# A nanobody against a reactive intermediate/imine deaminase

## The starting interface

The starting design was a 120-residue nanobody (VHH) modelled against a reactive intermediate/imine deaminase from Microbacteriaceae, or possibly one domain of that protein. Every structure and binding outcome described here was computed, and none was measured.

Target sequence: MTMKPLFTAEAPAPGGAYSQAMLAGDYIFTAGQVGLNPQTGETPADFREEVRQALANLRSVLAEGGADLNDVVRTMCLLTDIGNFAVFNEEYAAAFGEHRPARSTFGIALAGGFTVEIEAIAYTGGR

Starting nanobody: QVQLQESGGGLVQAGGSLRLSCAASGSTFGIIASGWYRQAPGKQRELVAAISSAGLIDYANSVKGRFTISRDNAANTVYLQMNSLKPEDTAVYYCNVKKRISYGYYNAYWGQGTQVTVSS

Structure prediction before any mutation:
């Protein structure tokens, strides 16, 4: 089994001691993706737009490993305010379509002042 | 508070080479990624190449094998070696630097651009 860090300029650059994702065999393990625009370094003020940006960043990181959202088998979804779940879930459901990964969603303090963070595990071995 | 100075652009015949440089000055501590983007007339700005602080590199598919990004950390300079140039590479090339400001956040800085023109 080979391990390889993934990097794309189309997702936020790693600001610390981590990779955007690790490719390990047929699996991709992403870092938590936040709603930061990778080109400007800005985060949308609107929560719905922040969720859309986080999902776009997740797509970009997965694409670097040859995967898309349909390959995702698990997500962990972190909200600073669980009262935002309904809005989060609308955008999440729109992004995943009919695909339903295993999911945990919970409220928790996040570093950096972000209000949403999404990490994923993808599997490409059944292709 | 990062100032970027691009150089090395110009006119070159197809098949030729150019080397672009981007020198960063000012508050350069905390740079986490550097790269080159380009914009042709009537087109959107697109990634050419980027290099992370860990040395990982992302190339656009259209330039793989022809262009090489590198950096000199002591000089705060990033380079783009462009070989086997094609007329399709004609564009204004912009240097980009991302500098960390707090956990997870960074500012993006852009140079003013340098013109690359490849004649057929």
């Amino acid at each position: 089994m080979t391990m390889k860090p993934l990097f794309t300029a189309e997702a936020p650059a790693p600001g610390g001691a981590y990779s955007q994702a690790m490719l390990a065999g047929d699996y991709i393990f992403t870092a938590g993706q936040v709603g930061l625009n990778p080109q400007t370094g800005e985060t949308p003020a609107d929560f719905r737009e922040e969720v859309r940006q986080a999902l776009a960043n997740l797509r970009s990181v997965l694409a670097e490993g040859g995967a898309d959202l349909n390959d995702v088998v698990r997500t962990m979804c972190l909200l600073t305010d669980i009262g935002n779940f309904a809005v989060f879930n609308e955008e999440y459901a729109a992004a995943f379509g009919e695909h339903r990964p295993a999911r945990s969603t919970f409220g928790i303090a996040l570093a950096g002042g972000f209000t949403v963070e999404i990490e994923a595990i993808a599997y490409t071995g059944g292709r | 508070q990062v100032q970027l100075q691009e150089s090395g652009g110009g006119l070159v015949q197809a098949g030729g080479s150019l080397r672009l440089s981007c020198a960063a000055s000012g508050s350069t501590f905390g740079i986490i990624a550097s790269g080159w983007y380009r914009q042709a007339p009537g087109k959107q700005r697109e990634l050419v190449a980027a290099i992370s602080s860990a040395g990982l590199i992302d190339y656009a598919n259209s330039v793989k094998g022809r262009f090489t990004i590198s950096r000199d950390n002591a000089a705060n300079t990033v380079y783009l070696q462009m070989n086997s140039l094609k007329p399709e590479d004609t564009a204004v090339y912009y240097c980009n630097v991302k500098k960390r400001i707090s956990y997870g956040y960074y500012n993006a800085y852009w140079g003013q651009g340098t013109q690359v023109t490849v004649s057929s």

Residues are numbered sequentially along each chain, without an antibody numbering scheme.

The nanobody's CDR2 lay along the target's N-terminal stretch. Ala50, Ser52, Leu56 and Asp58 gathered around target Phe7, and Asp58 also hydrogen-bonded to target Thr8 and the Ala9 backbone. In CDR1, Ile32 rested against target Ala13 and Gly15. From the framework, Leu47 reached target Ala9 and Tyr37 hydrogen-bonded to target Gln39.

CDR3 spanned several target loops. Its Tyr103 met target Ala111, Tyr105 lay against Leu36, Gly112 and Phe114, Tyr106 sat between the loops carrying Pro12 and Pro38, and Ala108 touched Thr40.

Each trial altered the baseline, meaning the best design up to that point, and was compared with it.

## CDR3 and the target's loops

In trial 1, Tyr106Pro was predicted to weaken binding greatly. The binder's tyrosine had contacted target Pro12, Ala13, Leu36, Pro38 and Gly41 and hydrogen-bonded to the Pro38 backbone. With proline, the complex could not be modelled with confidence, so its new contacts are unknown. Proline is much smaller and restricts the backbone, and either property could have been responsible. The starting design remained the baseline.

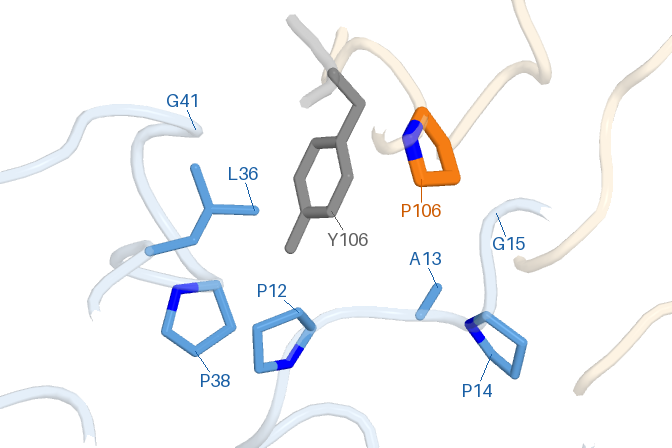
Tyr106Pro near target Pro12, Ala13, Leu36 and Pro38, with the old side chain in gray, the new one in orange and target residues in blue. In every panel, a dashed line is a polar contact in that particular model; the text goes by what most predictions agree on, which may be fewer bonds.

Trial 2 combined Gly104Arg + Ala108Val, and predicted binding was greatly improved. Having no side chain, the binder's Gly104 had only grazed target Leu36 and Phe114. Arginine lay against target Val34 and Phe114, hydrogen-bonded to the Gly32 backbone and formed a salt bridge with Glu117. A long aliphatic stem with a positive tip suits such a site, where a carboxylate lies beside nonpolar residues.

Val108 kept alanine's contact with target Thr40. Elsewhere, binder Lys98 gained a hydrogen bond to the target's Pro38 backbone, while Tyr106 lost its packing against that proline. The new contacts suggest that arginine contributed more than valine, although neither was tried alone. Both changes entered the baseline.

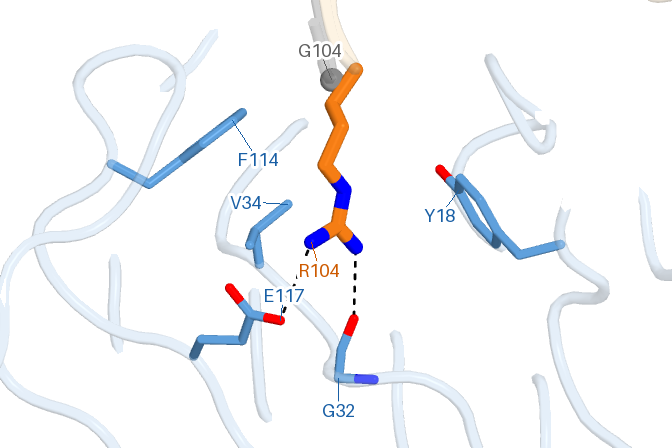
Gly104Arg with target Gly32, Val34, Phe114 and Glu117.

## The Phe7 patch and the flanks of CDR3

Ala50Pro, in trial 3, ranked worse and was dropped. Proline kept this CDR2 position against target Phe7 and also reached Ala9, but binder Leu47 lost its own contact with Ala9. That exchange does not clearly explain the result. Proline lacks a backbone NH and may have fitted the local fold poorly.

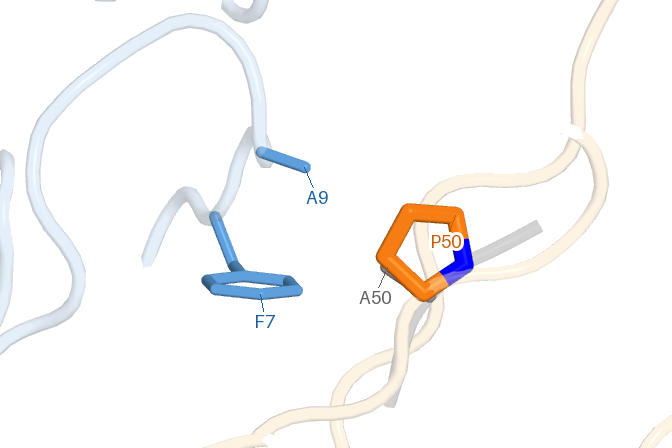
Ala50Pro beside target Phe7 and Ala9.

Trial 4 introduced Tyr103Val + Val108Gln, which was predicted to destabilize the complex severely. Valine still touched target Ala111, as the tyrosine had. Glutamine traded the contact with target Thr40 for a hydrogen bond to the Gln39 backbone, and binder Tyr105 gained one to target Thr43.

However, the binder's Lys98, Arg104 and Tyr105 lost their hydrogen bonds to the target backbone at Pro38, Gly32 and Gly112, respectively. Losses spread this widely suggest that CDR3 had shifted, though which change moved it is unclear. Neither was kept.

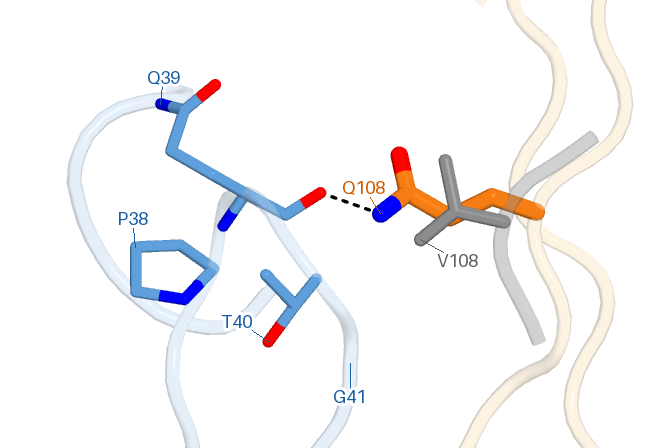
Val108Gln beside target Pro38, Gln39, Thr40 and Gly41.

With Asp58Tyr in trial 5, predicted binding was reduced. The binder's aspartate lay close to target Glu64, a potentially repulsive pairing. Tyrosine removed that charge and made contact with target Phe7, Thr8 and Glu64, but gave up the hydrogen bonds to Thr8 and the Ala9 backbone. Those bonds were apparently worth more than the relief from repulsion, and Asp58 stayed.

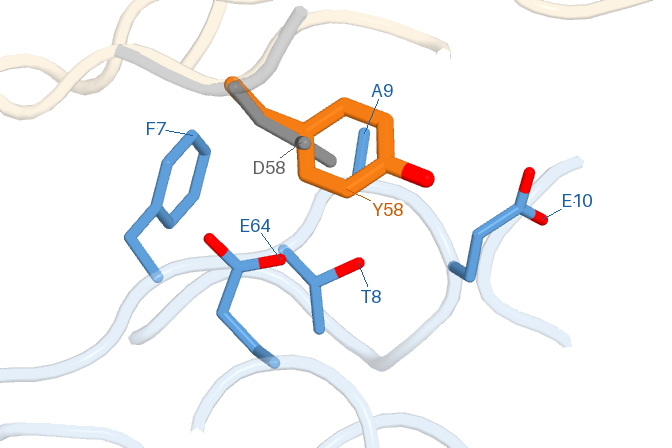
Asp58Tyr with target Phe7, Thr8, Ala9 and Glu64.

## The target's Ala13–Gly15 segment

In trial 6, Ile32His ranked far worse. Histidine touched the same target residues, Ala13 and Gly15, so the contacts alone do not account for the drop. These residues offer little besides backbone and a methyl group, and an aliphatic side chain may fit them better than a flat, polar ring. The baseline kept isoleucine.

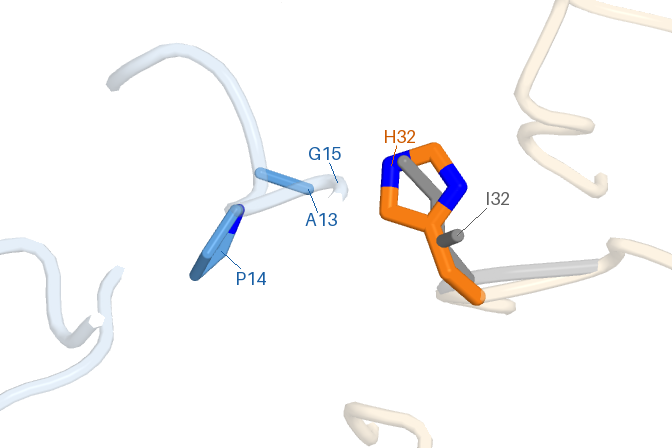
Ile32His against target Ala13, Pro14 and Gly15.

The pair in trial 7, Ile32Val + Arg100Phe, was predicted to weaken binding. Valine, one carbon shorter than isoleucine, only brushed target Ala13, Pro14 and Gly15. In CDR3, phenylalanine stayed against target Gly15 but could not reproduce arginine's hydrogen bond to its backbone.

Binder Tyr103 gained contact with target Phe114, and Tyr106 gained a hydrogen bond to the Ala13 backbone, evidently without making up the difference. Both changes loosened the hold on the same segment, so their effects could not be separated. The pair was discarded.

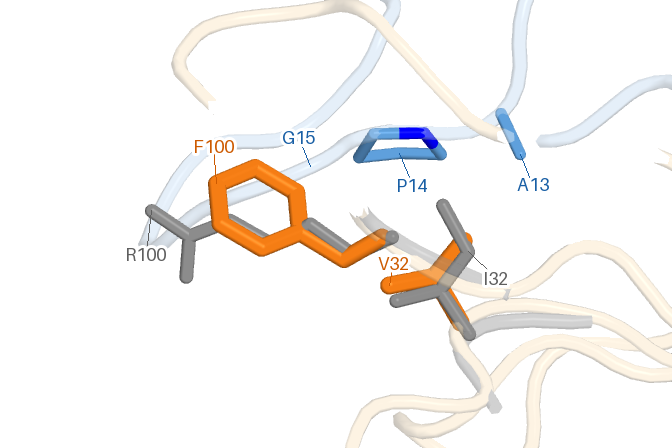
Ile32Val + Arg100Phe around target Ala13, Pro14 and Gly15.

## Side chains of CDR2 and CDR3

Trial 8 made Asp58Lys + Arg104Phe, and predicted binding was sharply reduced. Lysine formed a salt bridge with target Glu64 and still touched Phe7, but lost aspartate's interactions with Thr8 and Ala9. Phenylalanine settled against target Ala111, Gly112 and Phe114, giving up arginine's contact with Val34, hydrogen bond to Gly32 and salt bridge with Glu117. Binder Tyr103 also left target Ala111, while Tyr106 gained a hydrogen bond to the Ala13 backbone.

A new salt bridge was thus no guarantee of a better design when established polar contacts were lost with it. Neither change was carried forward.

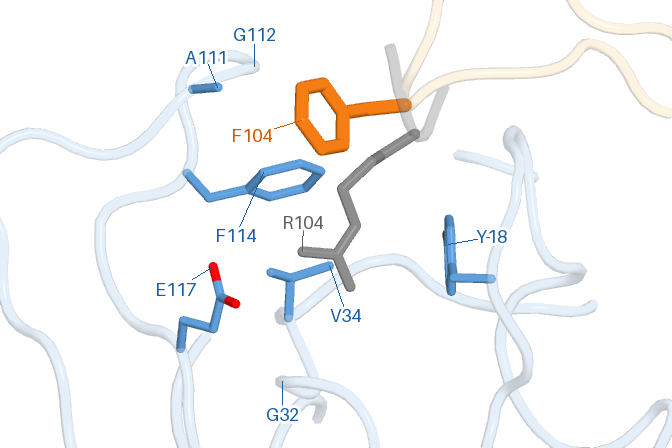
Arg104Phe among target Val34, Ala111, Gly112, Phe114 and Glu117.

Tyr106Phe, in trial 9, left predicted binding essentially unchanged. Removing the hydroxyl cost the hydrogen bond to the target's Pro38 backbone, and contact with Ala13 was also lost. The ring nevertheless stayed against target Pro12, Leu36 and Gly41 and now lay against Pro38 too. This suggests that the aromatic ring supplied most of the position's value. With no gain from the swap, tyrosine remained.

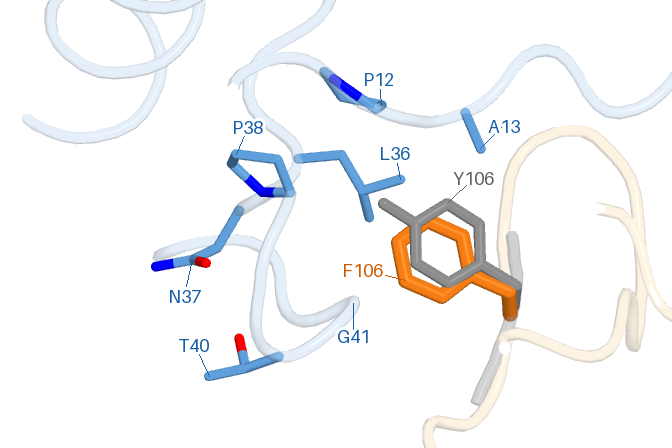
Tyr106Phe among target Pro12, Ala13, Leu36, Pro38 and Gly41.

In trial 10, Ile57Glu ranked about level with the baseline. Both side chains at this CDR2 position made only marginal contact with target Phe7. Exchanging a hydrophobic group for a charged one probably mattered little because it lay at the rim of the interface. The change was not adopted.

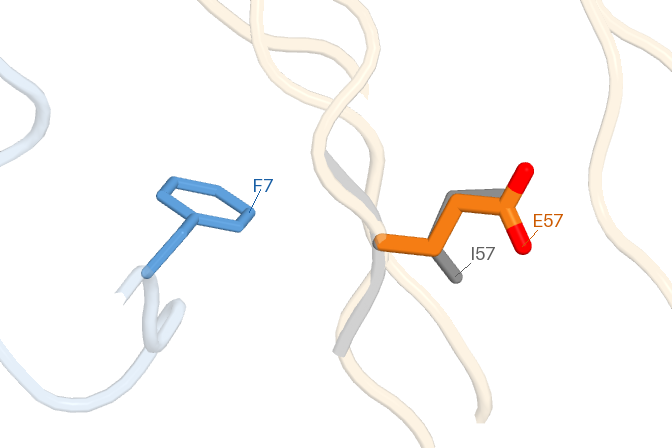
Ile57Glu near target Phe7.

Ile51Phe + Tyr106Ile, in trial 11, was predicted to destabilize the complex markedly. Position 51 only skimmed target Phe7 before and after, although neighbouring binder Ala50 lost its contact there. Ile106 retained target Leu36 and Gly41 but lost Pro12, Ala13 and the hydrogen bond to Pro38. Binder Arg100 and Arg104 lost their hydrogen bonds to target Gly15 and Gly32, while Tyr103 gained contact with Gly112.

Isoleucine seemed too short to bridge the two target loops as a ring could, but the bulkier Phe51 may also have disturbed the nanobody. The baseline stood.

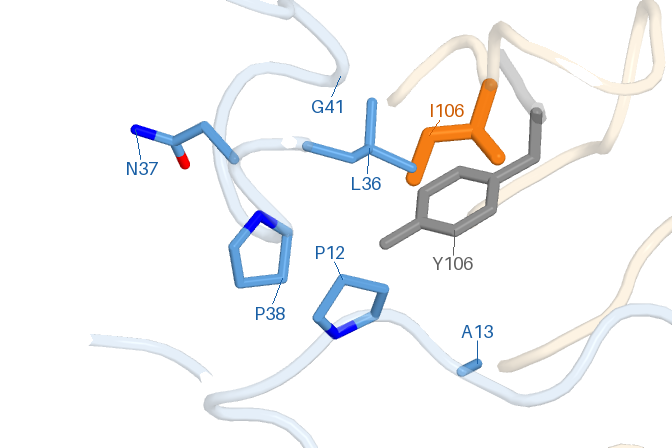
Tyr106Ile with target Pro12, Ala13, Leu36, Pro38 and Gly41.

## CDR3 between target Pro38 and Phe114

Trial 12 paired Arg104Gln + Tyr106Arg and ranked much worse. Neutral, shorter glutamine touched only target Gly112, losing the interactions with Gly32, Val34, Phe114 and Glu117. Arg106 kept only target Leu36 from the tyrosine's broad footprint. Between them, binder Tyr105 lost its contact with target Leu36 and both its packing and hydrogen bond at Gly112.

The loop still carried an arginine, but now in a largely nonpolar site, which probably could not substitute for one facing target Glu117. Both changes were dropped.

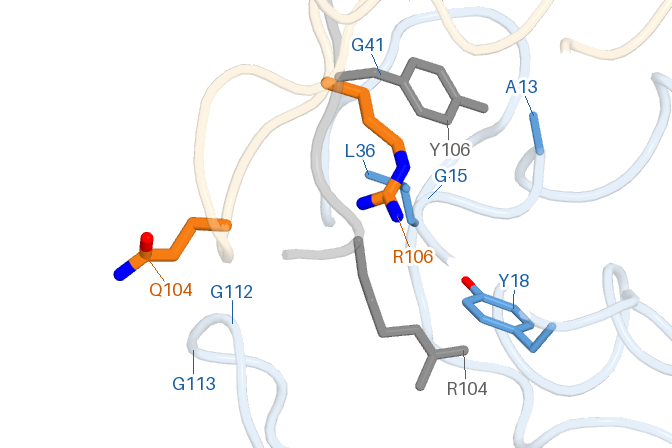
Arg104Gln + Tyr106Arg near target Leu36, Gly41 and Gly112.

In trial 13, Lys98Tyr was predicted to weaken binding substantially. The binder's lysine had hydrogen-bonded to the target's Pro38 backbone, whereas tyrosine scarcely reached that residue. Binder Arg104 also lost its hydrogen bond to target Gly32. A flexible amine is well suited to finding a backbone carbonyl, and a rigid ring at the base of CDR3 may additionally have displaced the loop. Lys98 was retained.

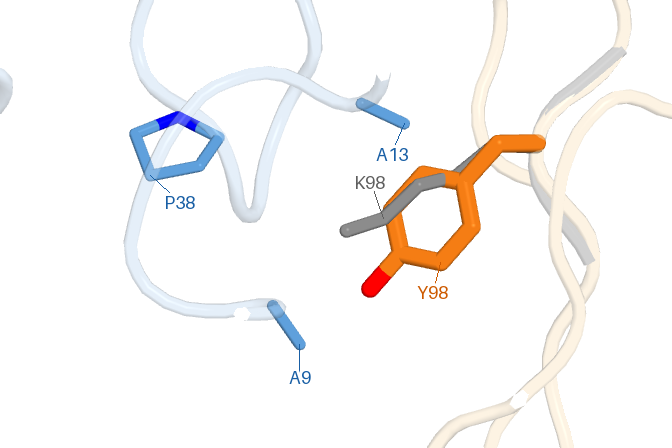
Lys98Tyr near target Ala9, Ala13 and Pro38.

With Tyr105Arg in trial 14, predicted binding was improved. Arginine preserved tyrosine's contact with target Phe114 and its hydrogen bond to the Gly112 backbone. It gave up packing against target Leu36 and Gly112 but added a hydrogen bond to Thr43. Its long stem and hydrogen-bonding tip probably served this mixed polar and nonpolar surface better than the ring had. Arg105 joined the baseline.

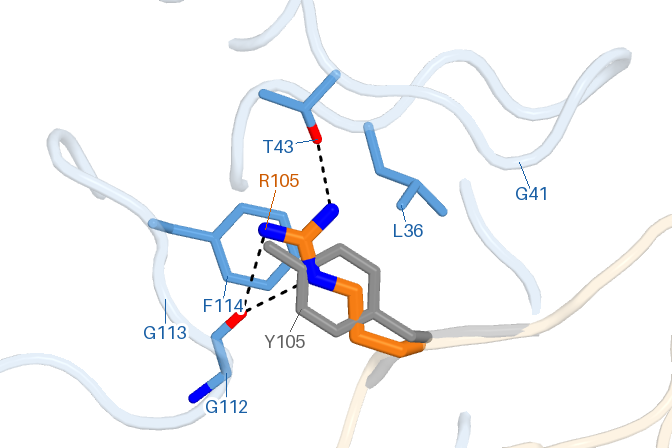
Tyr105Arg with target Leu36, Thr43, Gly112 and Phe114.

Trial 15 made Arg105Ile + Tyr106Lys, and predicted binding was greatly reduced. Isoleucine lost the hydrogen bonds to target Thr43 and Gly112 and the contact with Phe114, barely reaching Gly112. Lysine kept the contact and backbone hydrogen bond that tyrosine by now made with target Ala13, but lost Pro12, Leu36, Pro38 and Gly41. Binder Lys98 also lost its bond to target Pro38. Either change could have caused much of the drop, and neither was kept.

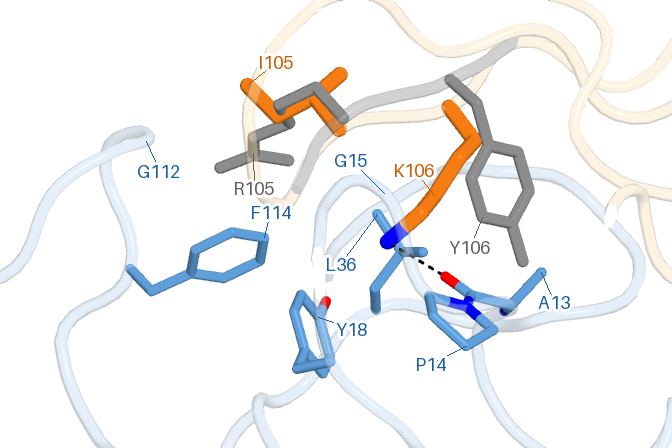
Arg105Ile + Tyr106Lys with target Ala13, Leu36, Gly112 and Phe114.

## The resulting complex

The best design came from trial 14 and carried Gly104Arg + Tyr105Arg + Ala108Val. It ranked far better than the start, and its interface was predicted with confidence.

Final nanobody: QVQLQESGGGLVQAGGSLRLSCAASGSTFGIIASGWYRQAPGKQRELVAAISSAGLIDYANSVKGRFTISRDNAANTVYLQMNSLKPEDTAVYYCNVKKRISYRRYNVYWGQGTQVTVSS

In this model, Arg104 kept its interactions with target Phe114 and Glu117, but its backbone partner was Ala111 in place of Gly32. Val108 touched both target Gln39 and Thr40.

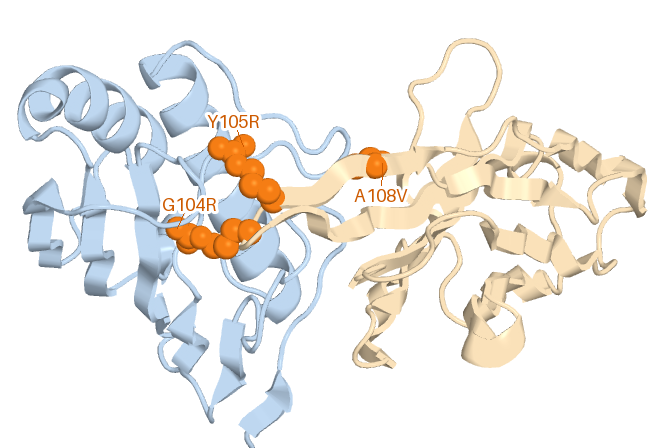
The whole final complex, with the target in pale blue, the binder in pale orange and side chains that differ from the start as orange spheres.

## What this target wants from a binder

The predictions favor an interface centered on binder positions 104 to 106. Arginine at 104 suits the pairing of target Phe114 and Glu117, and arginine at 105 links Thr43, Gly112 and Phe114. Position 106 is best served by an aromatic ring spanning target Pro12 and Leu36, with tyrosine and phenylalanine about equal. Proline there ranked far worse, as did isoleucine, arginine and lysine, though those three were tried only alongside other changes.

Around this core, the models favor binder Lys98 for the target's Pro38 backbone, Ile32 for Ala13 and Gly15, Ala50 beside Phe7, and Asp58 for Thr8 and Ala9, despite nearby Glu64. Arg100, Tyr103 and Val108 are reasonable to keep, although their separate contributions were not isolated. Binder position 57 appears tolerant.

The predictions argue against proline at 50, histidine at 32 and tyrosine at 58 or 98. More generally, they disfavor trading established hydrogen bonds for bulk or an isolated charge pair, and favor side chains that add polar contacts while keeping CDR3 seated across the target's loops.